Side-chain preferences of a minibinder against an Arthrobacter winged helix-turn-helix protein

The target was a winged helix-turn-helix domain-containing protein from an unclassified Arthrobacter, possibly a single domain of it, with the sequence: MNRTRTRILRVLLLEGPATCPELSSKLLLSLSATRRHLNLMASVGLIECVPARRFRASPEKVRGEAEAISAAYLGGVMPPVCPVTTE

The starting design was an 83-residue minibinder with the sequence: SEEAKSRITAVAELDVMYNVPSEDGKITTTTITYKGKTYTVIAEQTSLGNDIYRVTLNIYDSNGELFAEAVFLKPAYYEDDDD

Modelled complex:
Amino acid sequence: MNRTRTRILRVLLLEGPATCPELSSKLLLSLSATRRHLNLMASVGLIECVPARRFRASPEKVRGEAEAISAAYLGGVMPPVCPVTTE
Amino acid sequence: SEEAKSRITAVAELDVMYNVPSEDGKITTTTITYKGKTYTVIAEQTSLGNDIYRVTLNIYDSNGELFAEAVFLKPAYYEDDDD
């Protein structure tokens, strides 16, 4: 998740379904960047395509993402920040 | 309504999870407008150690009455994705 995708989700959650050009114009993003973010979010189920080429966000799936992060930290499954290495 | 509560809480959680730096004792106040009404989000972060922070959200309607609340955890670090 990044700041641009959260800006898109915010519009979809608060203002309702919108097309890619409407989101591009409202958020001052290029059409190609907007489409890329919409495709990524749709592939993981945060948004869905609905009639008239609009996208709709699922508040349940968005809140589920925050819950999954919390559960991962409580369960210790999420790795620490920088696994790498130069060892 | 349950729909408004769900959508507004989801936005507040996203805003704090991904757009506010993790910081012990940080209190932020922001607003969310939904269907022409303004809601005030107050978020407080408390360090729990081990680079984990607890966030308490209290969301108030335009009359100042508690509309929703939530608690969740966030890490000290997020990896940014490409735009």

The site was largely helical, formed mainly by the target's Met1 to Leu14 and Pro59 to Tyr73. The binder laid its first helix across both segments, flanked by strand residues, while its acidic C-terminal tail reached the target's N-terminus. All structures and binding changes described here were computed, and none was observed experimentally. Each mutant was built on, and compared with, the current lead, initially the starting design.

Modeling suggested that, upon the E79D substitution, the binder retained its affinity for the target. Glu79, in the binder's tail, had only grazed the target's Met1, and the shorter aspartate made no lasting contact, so little appeared to be at stake. The starting design remained the lead.

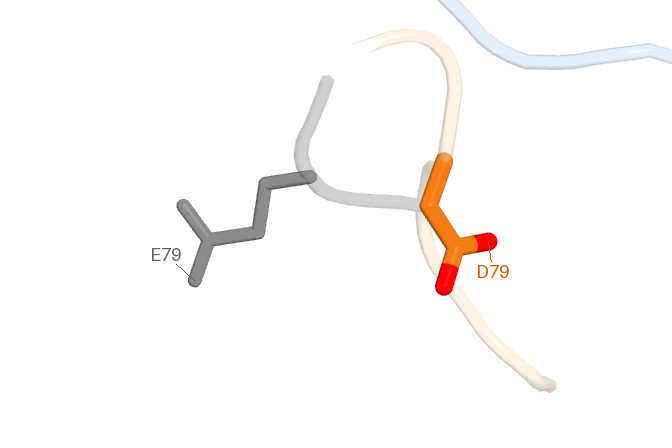
E79D, with the old binder overlaid on the new pose; close-ups show old side chains in gray, new ones in orange and target residues in blue, though none is near enough here. Each close-up shows one of several predicted models, with close polar atoms joined by dashes; the description keeps to bonds found in a majority of the models.

The A10S/P75A/E79Y mutant was predicted to bind less strongly than the current lead. Binder Ala10 had sat against the target's Pro59, Val62 and Arg63; serine lost Val62, perhaps because a hydroxyl suited this nonpolar spot poorly. Binder Ala75 still touched target Tyr73, and Tyr79 found no partner. The binder's Asp81 also released target Asn2 and Arg5, leaving the cause uncertain.

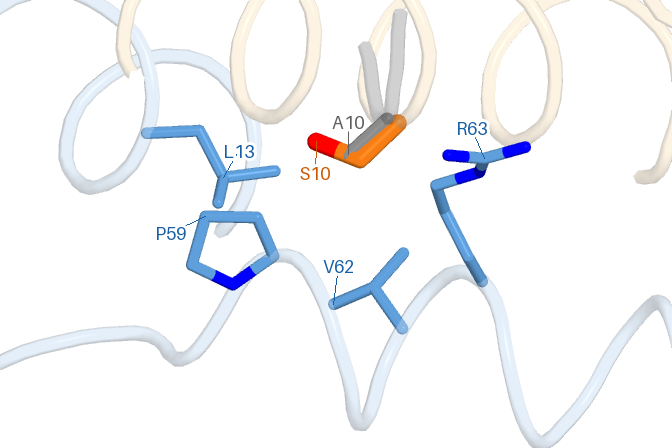
A10S beside the target's Leu13, Pro59, Val62 and Arg63.

Predicted affinity after L14I/M17L/F72Y was improved. In the binder's first helix, Ile14 kept leucine's contacts with target Leu9 and Val62 and added Thr6, suggesting a better fit for the branched shape. Leu17 rested on target Ala66 as methionine had, while Tyr72, on the fourth strand, made no stable contact. Binder Asp15 lost its salt bridge to target Arg10. All three substitutions were carried forward, though none could be credited individually.

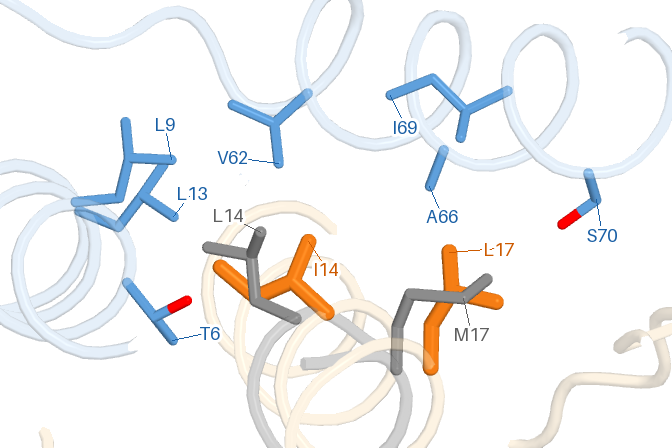
L14I and M17L among the target's Thr6, Leu9, Val62 and Ala66.

With S6R/R7K/I14L, computed binding deteriorated sharply against the new lead. Binder Arg6 added a salt bridge to target Glu60, but Lys7 lacked arginine's hydrogen bond to the backbone of target Leu13. Binder Leu14 touched the same residues as isoleucine. The binder's Asp15 regained target Arg10 while its Thr31 lost a backbone hydrogen bond to that residue, so the added ion pairs apparently did not offset the other changes.

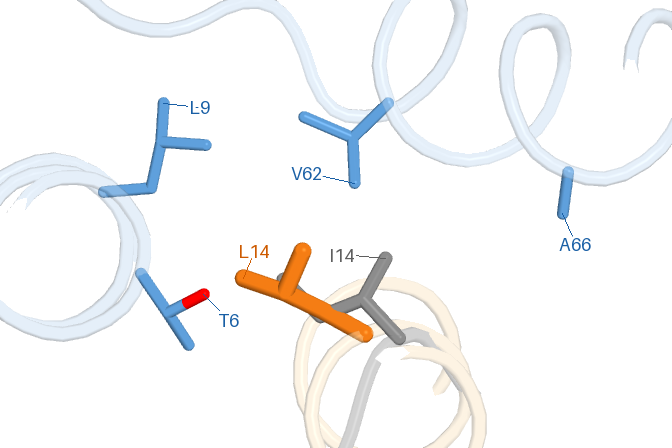
I14L near the target's Thr6, Leu9, Val62 and Ala66.

Modeling suggested that the binder lost affinity upon S6R/I14L/L17H. Its Arg6 again paired with target Glu60, and Leu14 and His17 kept their predecessors' partners. However, binder Ala10 slipped off target Val62, and binder Glu13 approached the like-charged target Glu67. The polar histidine may have been a poorer cover than leucine for the target's Ala66.

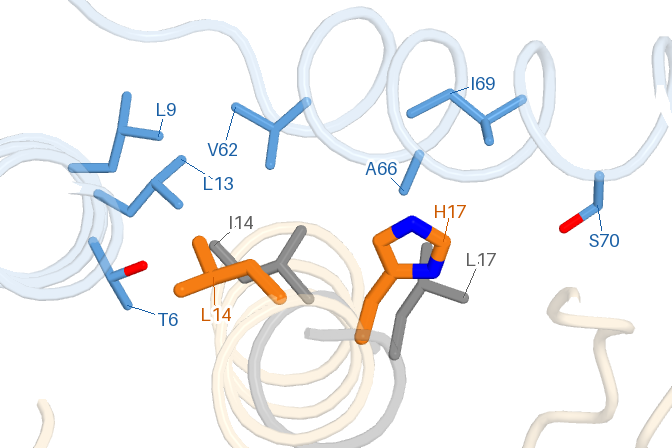
I14L and L17H facing the target's Leu9, Val62, Ala66 and Ile69.

The S6R/R7K/T46I mutant also seemed, in the model, to bind less strongly than the current lead. Binder position 46, on the second strand, stayed clear of the target. Arg6 bridged to target Glu60, and Lys7 lay against target Leu13 without the backbone hydrogen bond. The decline was milder than when I14L accompanied this pair, indirectly favoring isoleucine at binder position 14.

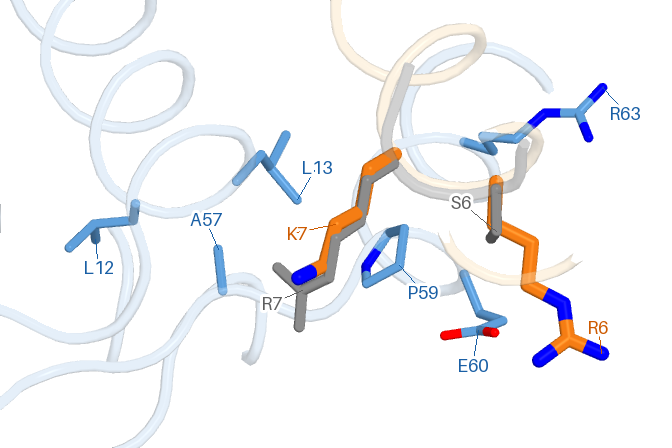
S6R and R7K near the target's Leu13, Pro59 and Glu60.

Predicted affinity after S6I/T9E/Y34V was greatly reduced. The mutant could not be placed reliably on the target, so its contacts were unknown. In the lead, binder Ser6, Thr9 and Tyr34 had touched target Pro59, Arg63 and Leu14, respectively. Replacing the aromatic ring with a small valine may have uncovered the target's Leu14, but any of the substitutions could have been responsible.

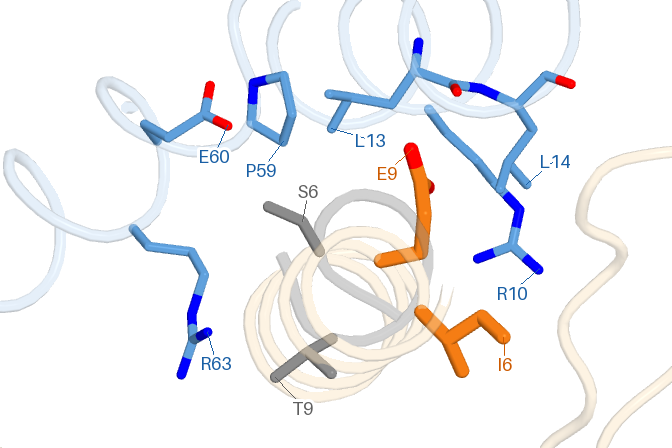
S6I and T9E overlaid on the earlier design's pose, near the target's Pro59, Glu60 and Arg63.

Under S6K/R7K/Y18M, computed binding held steady. Binder Lys6 paired with target Glu60, and Lys7 again lacked the bond to target Leu13. At binder position 18, tyrosine had touched target Met1 and Ile69; the flexible methionine left Ile69, lay along Met1, Asn2, Arg3 and Thr6, and made a backbone hydrogen bond to Arg3. This may have balanced losses elsewhere, but the mutant was not adopted.

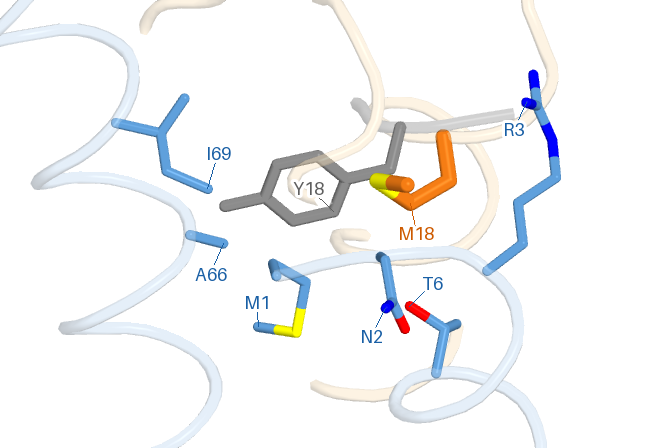
Y18M beside the target's Met1, Asn2, Arg3 and Thr6.

Modeling suggested that affinity was retained upon R7Q/E13I/N19D. In the binder's first helix, Gln7 gave up the bond to target Leu13, and Ile13 exchanged a salt bridge with target Arg63 for packing on Val62, Arg63 and Ala66. Binder Asp19 gained a salt bridge to target Arg3 and a hydrogen bond to Thr6. Gains and losses plausibly canceled, and the lead was unchanged.

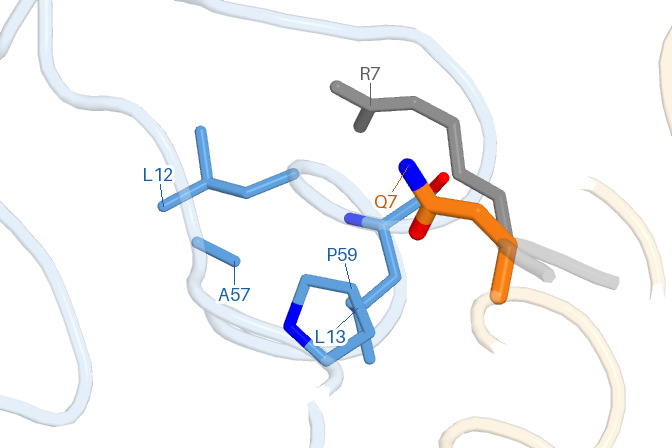
R7Q near the target's Leu12, Leu13, Ala57 and Pro59.

The D82P mutant was predicted to bind more strongly than the current lead, which it replaced. Binder Asp82 had touched target Met1 and formed a salt bridge with Arg5, whereas proline made no persistent contact. Its neighbor Asp81, however, now packed against target Met1 and hydrogen-bonded to its backbone, and binder Tyr72 reached target Ala66. Proline restricts backbone rotation and may have held the tail in a more useful shape.

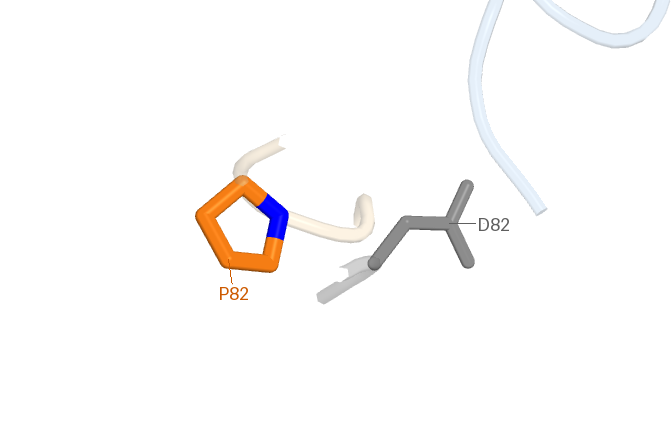
D82P, with the old binder overlaid on the new pose and no target residue close enough to draw.

Predicted affinity after S6R/R7K/L17H was reduced. Binder His17 hydrogen-bonded to the backbone of target Ala66 but lost leucine's contact with Ile69. Arg6 paired with target Glu60, while Lys7 scarcely reached the target. As in the earlier His17 mutant, binder Ala10 left target Val62 and binder Glu13 neared target Glu67, suggesting that histidine unsettled the helix.

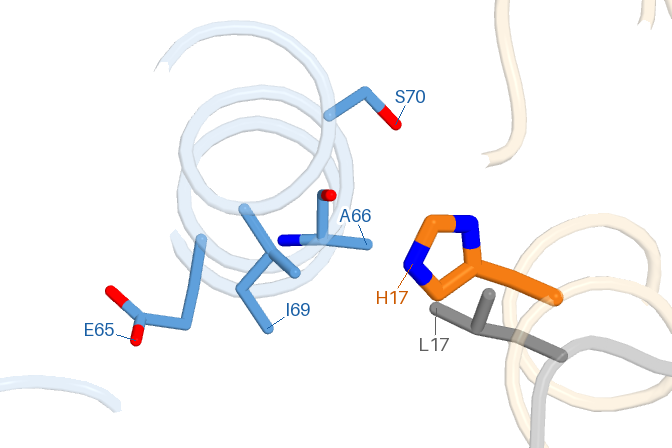
L17H beside the target's Glu65, Ala66, Ile69 and Ser70.

With S22V/A70G/Y72F, computed binding deteriorated. Binder position 22, in a loop, remained away from the target. On the fourth strand, Gly70 lost alanine's marginal contact with target Arg63, and Phe72 only brushed target Ala66, where tyrosine had packed. These small changes explained little, although glycine may also have loosened the strand.

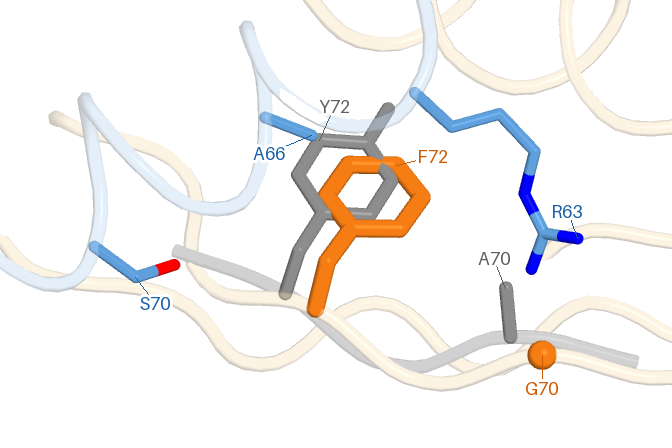
A70G and Y72F near the target's Arg63, Ala66 and Ser70.

Modeling suggested that the binder kept its affinity upon E65K. Neither side chain at this binder loop position engaged the target, which probably explained why charge reversal was tolerated. A backbone hydrogen bond appeared between binder Pro82 and target Arg5, but the substitution was not retained.

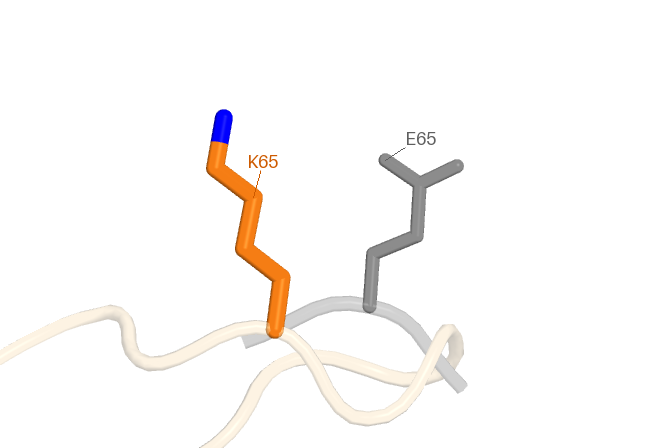
E65K, with no target residue close enough to draw.

The E13W/I14L/T33S mutant appeared, by prediction, to bind less strongly than the current lead. Binder Trp13 abandoned the salt bridge to target Arg63 and lay on Ala66, while binder Leu17 lost both target Ala66 and Ile69, as though crowded out by the ring. Binder Leu14 added target Thr6, and Ser33, like threonine, only skimmed target Leu14.

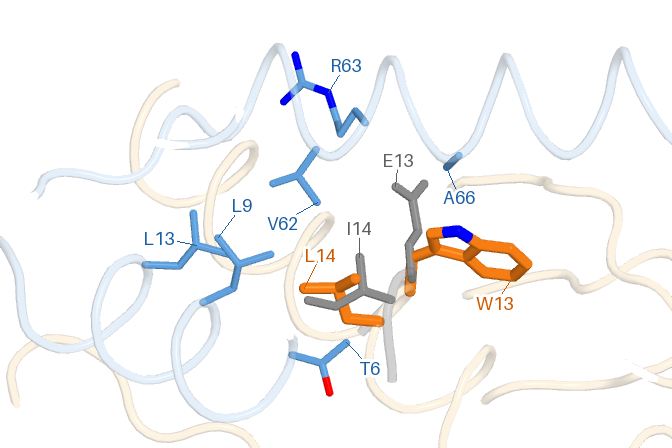
E13W and I14L among the target's Leu9, Val62, Arg63 and Ala66.

Predicted affinity after N19M/L73E/E79F was reduced. Binder Met19 touched target Arg3 and Thr6 but could not reproduce asparagine's hydrogen bond to Thr6. Binder Glu73 kept the backbone hydrogen bond to target Ser70 yet lost leucine's packing there, and Phe79 found no partner. Either loss could have contributed.

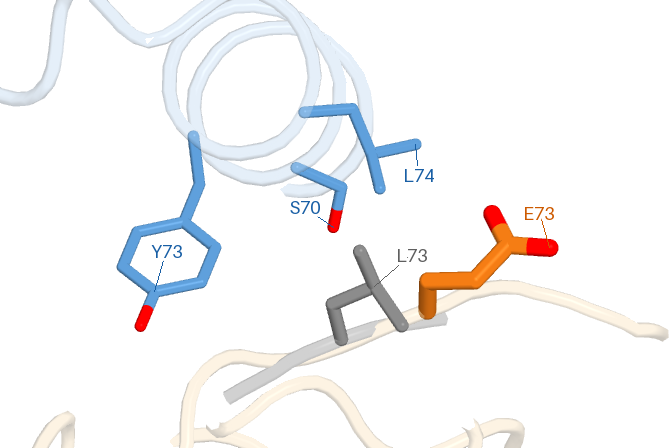
L73E beside the target's Ser70, Tyr73 and Leu74.

With I52F, computed binding held steady. On the binder's third strand, phenylalanine kept isoleucine's contact with target Tyr73 and extended to Ile69. This hydrophobic edge apparently accommodated a larger side chain without rewarding it, and Ile52 was kept.

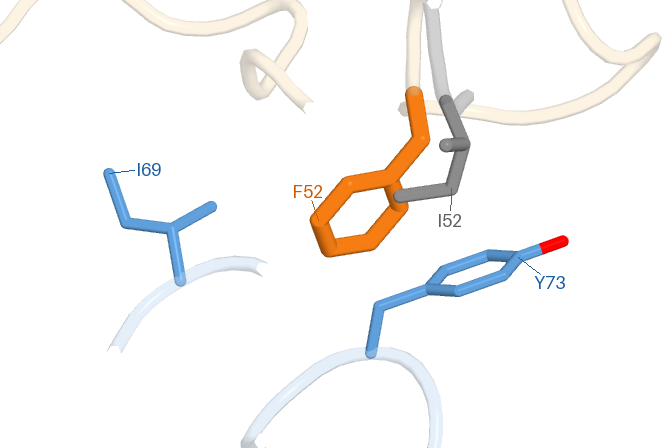
I52F against the target's Ile69 and Tyr73.

Modeling suggested a large loss of affinity upon E13F/Y34W/D81E. Binder Phe13 traded target Arg63 for Val62 and Ala66, and, as with tryptophan there, binder Leu17 lost its contacts; binder Ile14 also left target Val62. Trp34 still covered target Leu14. In the tail, the longer Glu81 kept the salt bridge to target Arg5 but lost its hold on Met1. Both helix and tail thus seemed disturbed.

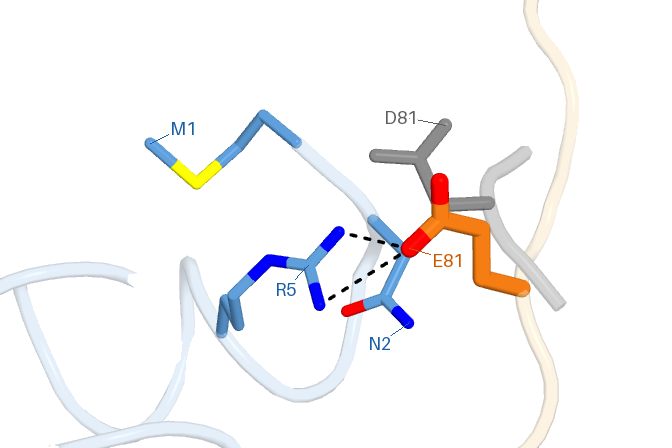
D81E near the target's Met1, Asn2 and Arg5.

The P75L/D80P/D83E mutant was predicted to bind more strongly than the current lead and succeeded it. Binder Leu75 packed on target Ile69, which proline had only grazed, although binder Leu17 lost that contact. Pro80 stayed against target Asn2, possibly stiffening the tail. Glu83 exchanged aspartate's contact with target His37 for packing on Asn2, a hydrogen bond to Thr4 and a backbone hydrogen bond to Arg36. Binder Tyr78 also bonded to the backbone of target Met1. The individual contributions were not separated.

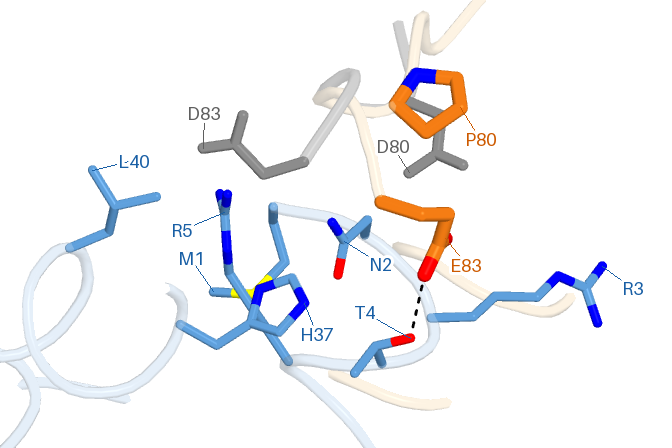
D80P and D83E near the target's Asn2, Thr4, Arg5 and His37.

Predicted affinity after P82W was greatly reduced. Binder Pro82 had by now formed a backbone hydrogen bond with target Asn2, whereas tryptophan made no lasting contact. The binder's Tyr78 and Asp81 lost hydrogen bonds to the backbone of target Met1, and its Tyr18 left target Thr6. This isolated substitution supported the inference that proline organized the surrounding tail.

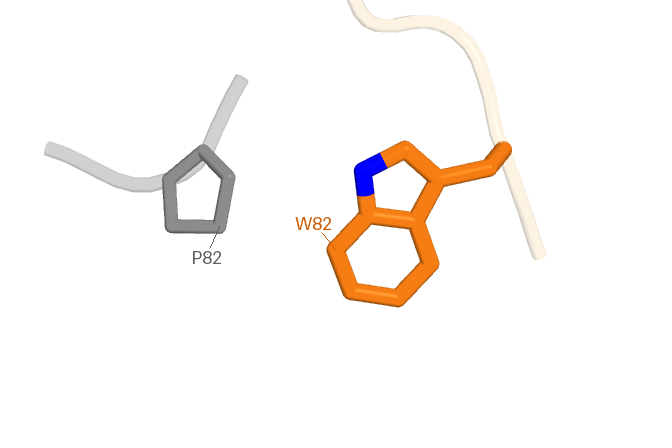
P82W, with the old binder overlaid on the new pose and no target residue close enough to draw.

The best design overall carried L14I, M17L, F72Y, P75L, D80P, D82P and D83E, and was predicted to bind far better than the starting design, with a confidently modeled interface. Its sequence was: SEEAKSRITAVAEIDVLYNVPSEDGKITTTTITYKGKTYTVIAEQTSLGNDIYRVTLNIYDSNGELFAEAVYLKLAYYEPDPE

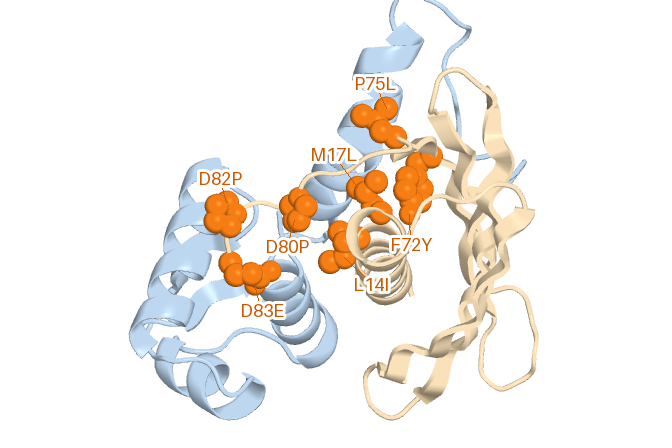
The final complex, with the target in pale blue, the binder in pale orange and side chains differing from the start as orange spheres.

Taken together, the predictions favored compact nonpolar side chains on the binder's first helix: Ala10 against target Pro59 and Val62, Ile14 against Thr6, Leu9 and Val62, and Leu17 on Ala66. Around these, binder Arg7, Glu13 and Asn19 made polar contacts with target Leu13, Arg63 and Thr6, though some exchanges were tolerated. Binder Val11, Ile32 and Tyr34 covered target Leu14, while hydrophobic residues at 52, 73 and 75 met target Tyr73, Ser70 and Ile69. At the target's N-terminus, the model preferred a proline-containing tail presenting Tyr78, Asp81 and Glu83. The clearest single-residue evidence was for binder Pro82, since most other preferences came from combined substitutions.

The predictions argued against tryptophan at binder position 82 and, less directly, against aromatic rings at 13, leucine at 14 and histidine at 17. A basic residue at 6 reached target Glu60 but never accompanied a predicted gain. They favored close packing and a well-ordered tail over additional salt bridges.